# A helical minibinder for a phage terminase small subunit

The target was the small subunit of a phage terminase from Cupriavidus. Its binding site was a mostly helical surface with a short loop at one end.

Target sequence: MAAPKKKRNKAYRPRDVRTNIAALLFESDQPLSQSDRATILGAAHWSVQALARGAATRDDWHTIVNALNASQVLCEKAGNREVGLAVVYAAQNAMINVGERCKALGALRLGVGDLPKINEAMALYEDLLATVTKRQHAAALIEADRRIRAGNVVRLKKEGTRRMPAAGLAEDRAAA

Starting binder, 63 residues: DLEALLEAYDIALREYYKKIEEFAEKGESGDPAVIEEFKQLQENFRRFIKAFSEAYEELLKKQ

In silico complex, binder last:
């Protein structure tokens, strides 16, 4: 049970997944390995479990939403996208509800109907990861990050949790 | 109850990771038997997740 605590400095410095994106862009067109896919998907499921327990952090919320946003990008490039996007959108809306409850209640909480939608999207993400190369996955993560900064996907922010049209490119520079 | 259900999820996640690591050393050879074991592992995990979600929703609705 203590494995996550042994491996990470979660309280001091969150795992900065973005420092590895440039390295992934130089990967060949090789498929993601079984181990890579399990690691990516497991991180999302650990965050879903934290959310179901009522102990999710902001990082957990972002881990789930980033997976959903990456799934959206991957589905948009797939040939049979309509069904996949409906699954992703339902899960994104569930995560919007979670964000709204955080504003209202002070905690990230699942409501009725949220978890099945999120888990259906996690199964879709697993399927998508089995079909893409390392380069394709890295590109989807980069595009999802760009959309978050532009306000075109779900993000947790002060004035509301909803998708917004792109505004400008500069307002979400990493100035914490 | 909810605590027992959440513990089952945690256990299932740890077992999934452990089995994936065990198959990572064997699975990239392309051996059909190993690939089939991996598909079965994934299907079992998905069935568990679906059942967990349904049970969690039932508990949540009773509140």
């Amino acid at each position: 049970m203590a494995a996550p605590k042994k491996k990470r400095n979660k309280a001091y410095r969150p795992r900065d997944v973005r420092t590895n994106i440039a390295a992934l862009l130089f990967e060949s067109d090789q498929p993601l390995s079984q181990s890579d896919r399990a690691t990516i998907l497991g991180a999302a499921h650990w965050s879903v479990q934290a959310l179901a327990r009522g102990a999710a952090t902001r990082d957990d919320w972002h881990t789930i939403v980033n997976a959903l946003n990456a799934s959206q990008v991957l589905c948009e490039k797939a040939g049979n996208r309509e069904v996949g996007l409906a699954v992703v959108y339902a899960a994104q809306n569930a995560m919007i509800n979670v964000g709204e409850r955080c504003k209202a209640l002070g905690a990230l909480r699942l409501g009725v109907g949220d978890l099945p939608k999120i888990n259906e999207a996690m199964a879709l993400y697993e399927d998508l990861l089995a079909t893409v190369t390392k380069r394709q996955h890295a590109a989807a993560l980069i595009e999802a990050d760009r959309r978050i900064r532009a306000g075109n996907v779900v993000r947790l922010k002060k004035e509301g949790t909803r998708r917004m049209p792109a505004a400008g490119l500069a307002e979400d520079r990493a100035a914490a | 109850d909810l605590e027992a259900l959440l513990e089952a999820y945690d256990i299932a996640l740890r077992e999934y990771y452990k089995k994936i690591e065990e198959f990572a050393e064997k699975g990239e050879s392309g051996d059909p038997a190993v690939i089939e074991e991996f598909k079965q592992l994934q299907e079992n995990f998905r069935r568990f997740i679906k059942a967990f979600s349904e049970a969690y929703e039932e508990l949540l609705k009773k509140q």

All structures and binding outcomes described here were computed, and none was measured. Each mutant was made from, and compared with, the best design so far, called the template.

## The helical face of the site

The first mutant combined Ile20 to Phe with Gln42 to His. Binder Ile20 had packed against target Ala38, and binder Gln42 had hydrogen-bonded to target Glu126. The predicted effect on binding was an impairment. The mutant could not be placed reliably, and neither edit could be blamed alone.

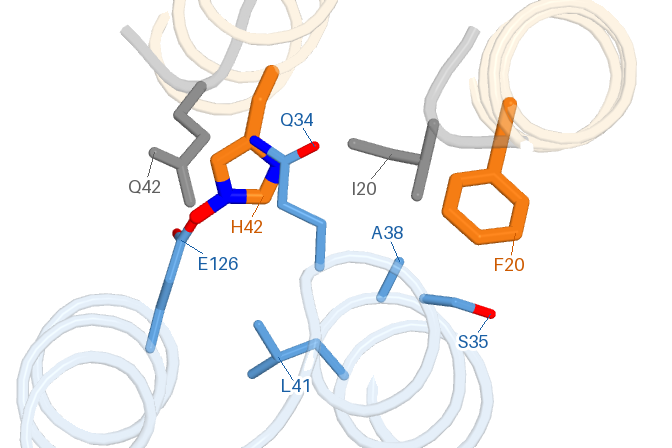
Ile20 to Phe and Gln42 to His, with old side chains in gray, new ones in orange, and target residues, including Ala38 and Glu126, in blue. These views use one predicted model apiece and draw its polar contacts as dashes; some don't hold up in repeat predictions, and the text doesn't count them.

Ile49 to Glu changed a side chain that rested against target Asn119. The binder bearing it underperformed the template in the prediction. No clear binding mode emerged; a charge was perhaps costly to bury there.

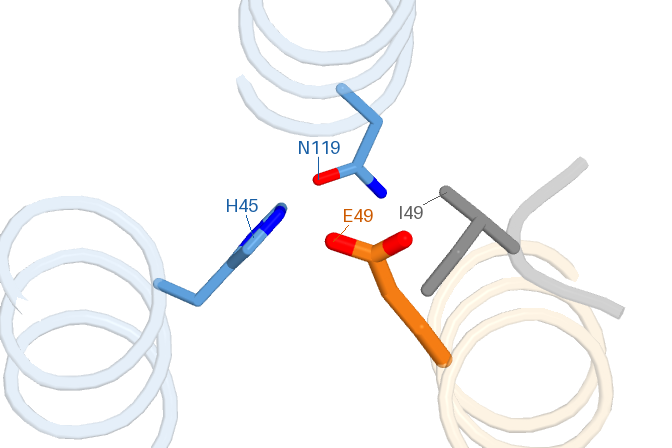
Ile49 to Glu beside target His45 and Asn119.

Leu13 to Tyr replaced a leucine lying against target His45 and Trp46. This was predicted to be a poorer binder than the template. Its placement was uncertain, possibly because a rigid ring fitted badly against the two target rings.

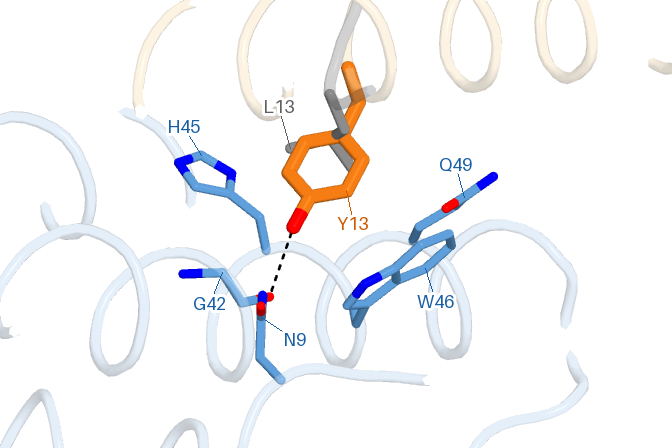
Leu13 to Tyr near target Gly42, His45, Trp46 and Gln49.

Tyr9 to His and Asp10 to Glu came together, replacing residues that touched target Gln49 and Trp46, respectively. With these edits the modelled interaction was reinforced, and both entered the template. Both contacts persisted, while binder His9 and the backbone of binder Leu6 gained hydrogen bonds to target Gln49. Satisfying that amide may have helped, though neither edit was tested alone.

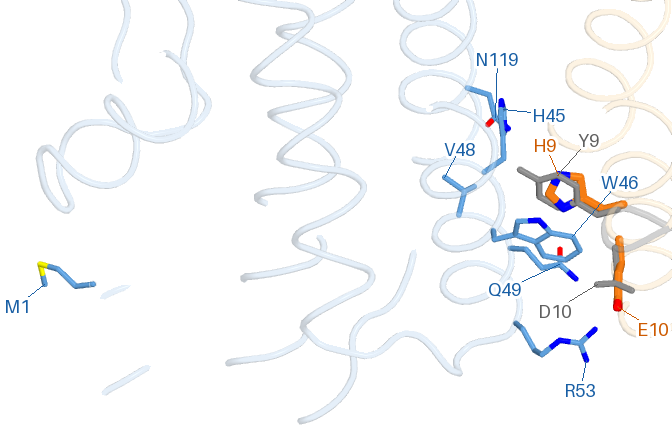
Tyr9 to His and Asp10 to Glu near target Trp46, Gln49 and Arg53.

## The loop and its neighbours

Glu57 to Leu altered a residue that lay against target Val112 and Pro116 and hydrogen-bonded to the backbone of target Gly113. This mutant was dropped, as it was predicted to bind far worse. Leucine kept only the Pro116 contact; binder Lys61 also left target Val112, and binder Gln42 lost its bond to target Glu126. A hydrocarbon side chain cannot accept a hydrogen bond, which probably loosened the hold on the loop.

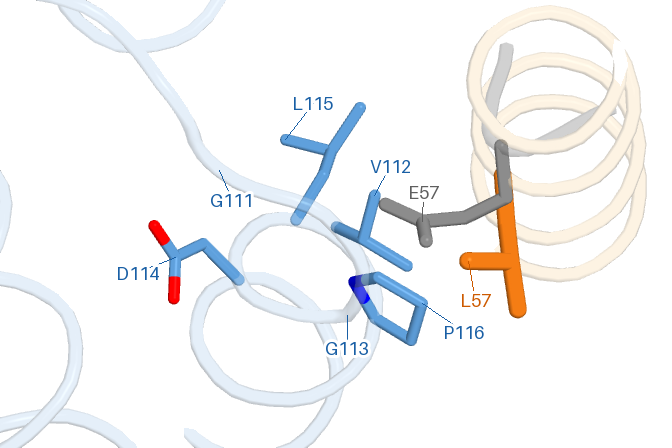
Glu57 to Leu beside target Gly111 through Pro116.

Tyr56 to Asp removed a side chain that nestled among target Ala52, Leu110 and Leu115 and hydrogen-bonded to the Ala52 backbone. Carrying it, the binder was expected to attach far less firmly. No dependable complex emerged. Short, charged aspartate presumably could neither fill this hydrophobic patch nor reach the backbone.

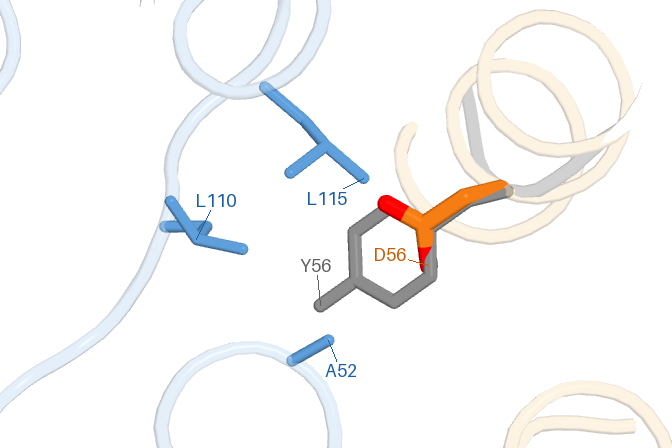
Tyr56 to Asp, laid onto the earlier design's pose, with target Ala52, Leu110 and Leu115.

## Along the target helix bearing Trp46

Tyr17 to His changed a ring that touched target Ala38 and Gly42. The computed effect was an improvement, and His17 joined the template. It contacted target Tyr12, Gly42 and Trp46, hydrogen-bonding to the tryptophan, while binder Phe23 and Phe38 gained contacts with target Gln34 and Ala38, respectively. The smaller ring may have let the helices settle closer.

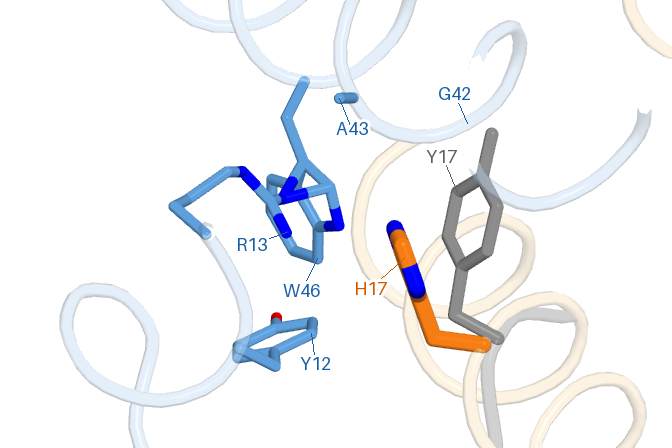
Tyr17 to His, with the old binder laid onto the new pose, near target Tyr12, Gly42 and Trp46.

Leu6 to Ala shortened a residue that leaned on target Ala52 and Arg53 and bonded through its backbone to target Gln49. In the prediction, this binder fell far short of the template. Its position on the target was unresolved, suggesting that a methyl group could not replace leucine's packing.

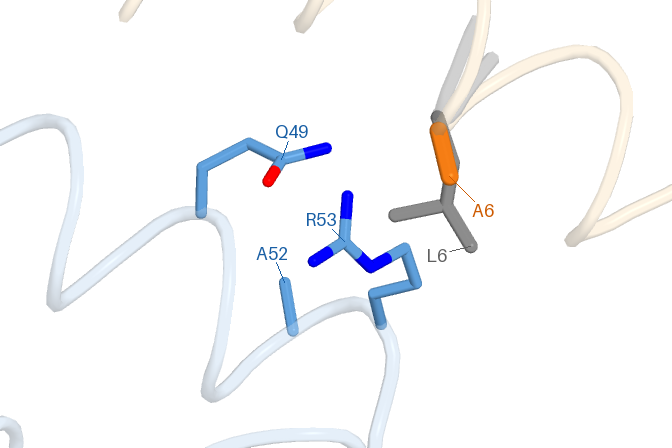
Leu6 to Ala beside target Gln49, Ala52 and Arg53.

His9 to Gln replaced a ring resting on target Gln49. The result was predicted to be a much poorer binder than the template. Glutamine still touched Gln49, but the backbone of binder Leu6 lost its hydrogen bond to that residue. Histidine may have held the target amide in a suitable orientation.

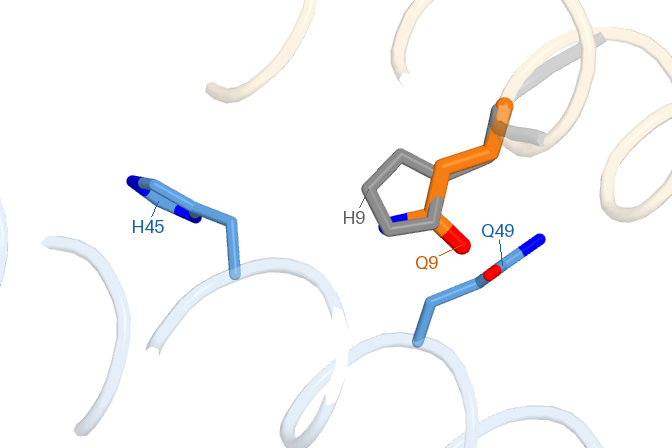
His9 to Gln beside target His45 and Gln49.

Phe38 to Ile changed a binder residue in contact with target Gln34 and Ala38. The edit strengthened the modelled interaction and was carried forward. Isoleucine touched only Gln34, and new hydrogen bonds joined binder Tyr16 to target Glu126 and binder Glu21 to target Ser35. Meanwhile, binder Phe23 and Ile49 lost contact with target Gln34 and His45, respectively. Less bulk perhaps allowed a shift that traded packing for polar bonds.

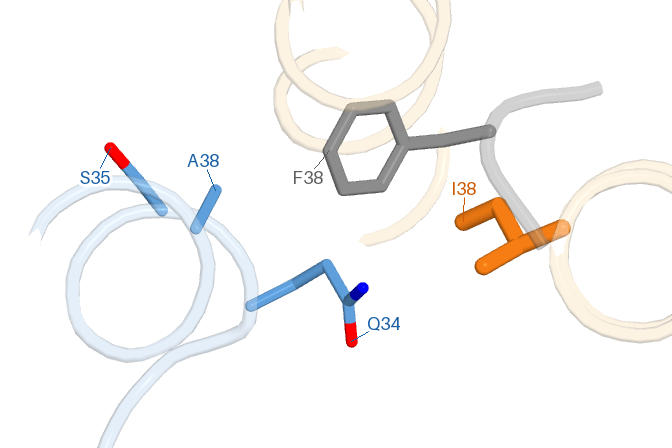
Phe38 to Ile near target Gln34, Ser35 and Ala38.

## The flanks, at target Arg53 and Ser35

Leu6 to Ala was then made in the updated template, where the leucine still engaged target Gln49, Ala52 and Arg53. The mutant was discarded, with far worse predicted binding. Again no reliable arrangement appeared, supporting a role for leucine as an anchor.

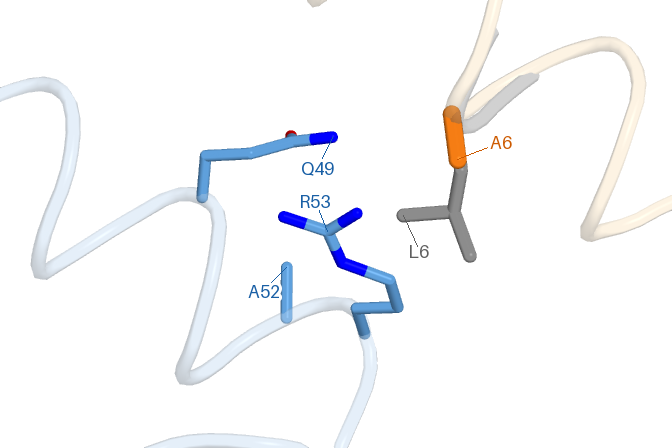
Leu6 to Ala, laid onto the earlier design's pose, with target Gln49, Ala52 and Arg53.

Glu7 to Asp shortened a residue with no consistent target contact. With it, the binder was expected to attach less firmly. Binder Asp7 formed a salt bridge with target Arg53, which also bonded to the backbone of binder Leu6, but binder Glu21 lost its bond to target Ser35. Tightening one end of the helix may have disturbed the other.

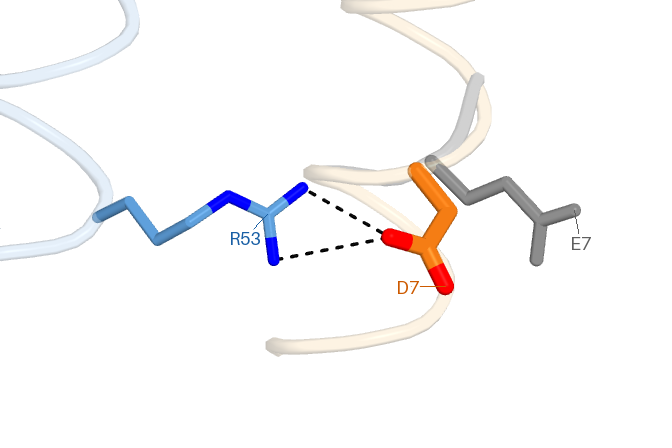
Glu7 to Asp, with the old binder laid onto the new pose, beside target Arg53.

Ala24 to Ile enlarged a residue sitting against target Gln34 and Ser35. The predicted effect was an impairment. Isoleucine kept only Ser35, and although binder His17 regained packing and a hydrogen bond with target Trp46, binder Tyr16 and Glu21 lost their bonds to target Glu126 and Ser35. Binder Ser53 also left target Pro116. The branched side chain probably acted as a wedge.

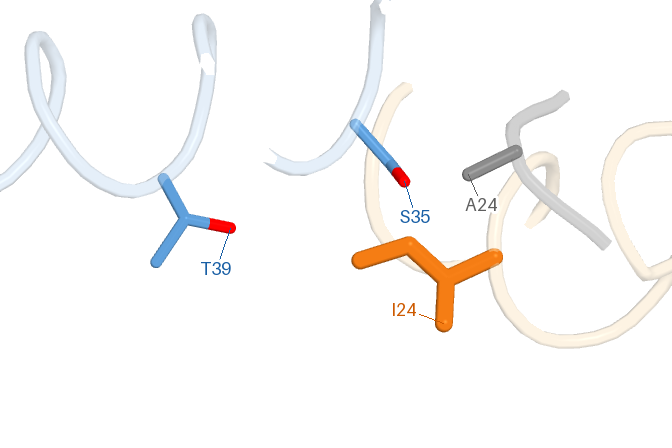
Ala24 to Ile, with the old binder laid onto the new pose, beside target Ser35 and Thr39.

## The central rings, the loop and the patch around target Ala38

Leu13 to His was paired with Leu60 to Ile. Binder Leu13 had touched target His45, Trp46 and Gln49, and binder Leu60 had covered target Gly111 and Val112. This binder was computed to underperform the template by a wide margin, and it found no convincing placement. A ring at position 13 may again have fitted poorly, but the edit at position 60 could also have been responsible.

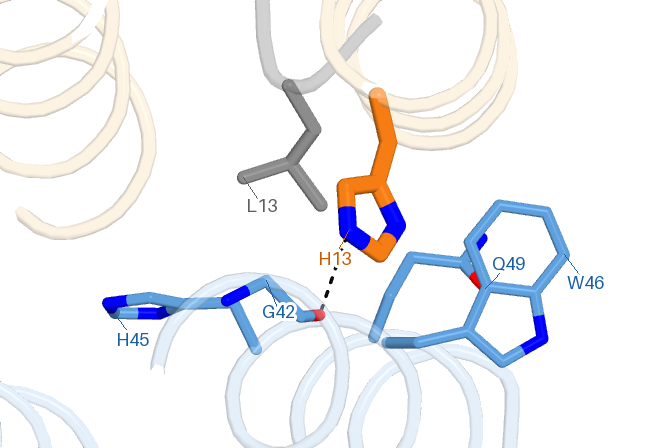
Leu13 to His near target Gly42, His45, Trp46 and Gln49.

Ile20 to Leu moved the branch point of a side chain that now touched target Gln34. The mutant was predicted to be a better binder and became the template. Leucine lay against target Ala38, whose backbone gained a hydrogen bond from binder His17. Binder Tyr16 reached target His45, while binder Ile38 left target Gln34. Since the two isomers are similarly hydrophobic, shape was the likely cause.

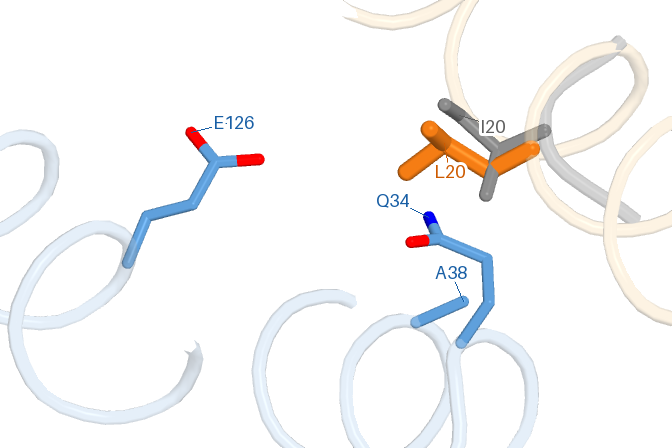
Ile20 to Leu near target Gln34, Ala38 and Glu126.

Ala24 to Ile was repeated in this template, where alanine still met target Gln34 and Ser35. The edit severely undermined the modelled interaction. Isoleucine only grazed target Ser35 and Thr39. Binder Tyr16 abandoned target His45 and Glu126 for Ala38 and Gly42, bonding to the Ala38 backbone in place of binder His17. Extra bulk again seemed to unseat the helix.

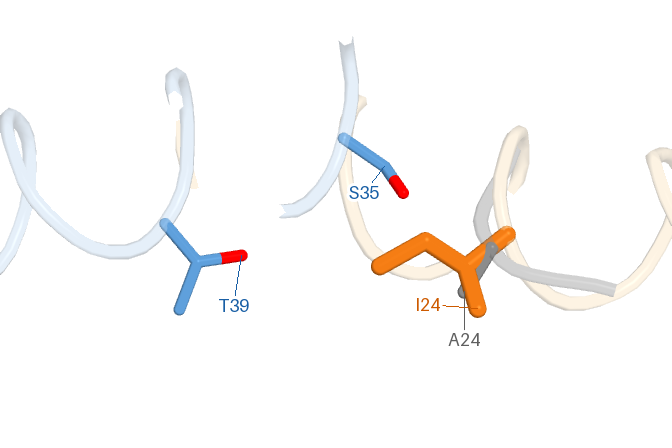
Ala24 to Ile near target Ser35 and Thr39, with the old binder laid onto the new pose.

## The whole interface

The best design carried Tyr9 to His, Asp10 to Glu, Tyr17 to His, Ile20 to Leu and Phe38 to Ile. It was predicted to bind far better than the starting binder, with a confidently modelled interface.

Final sequence: DLEALLEAHEIALREYHKKLEEFAEKGESGDPAVIEEIKQLQENFRRFIKAFSEAYEELLKKQ

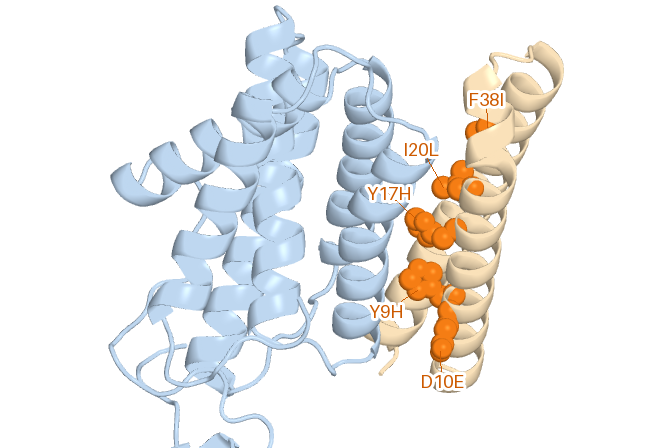
The final complex, with the target in pale blue, the binder in pale orange, and side chains that differ from the start as orange spheres.

On the binder's first helix, the predictions favored leucines at positions 6, 13 and 20, against target Ala52, Trp46 and Ala38, respectively. They also favored compact, hydrogen-bonding rings: His9 for target Gln49, and His17 for target His45 and the Ala38 backbone. Binder Glu10, never tested alone, ended in a salt bridge with target Arg53.

On the second helix, they favored isoleucine at positions 38 and 49, tyrosine at 56 for the hydrophobic patch, and glutamate at 57 for the loop backbone. Binder Arg46 paired with target Glu126 and Asp127 but was never varied.

The binder changes to avoid, according to the predictions, were a trimmed side chain at 6, aspartate at 7, glutamine at 9, a ring at 13, bulk at 24, negative charge at 49 or 56, and loss of the hydrogen-bond acceptor at 57.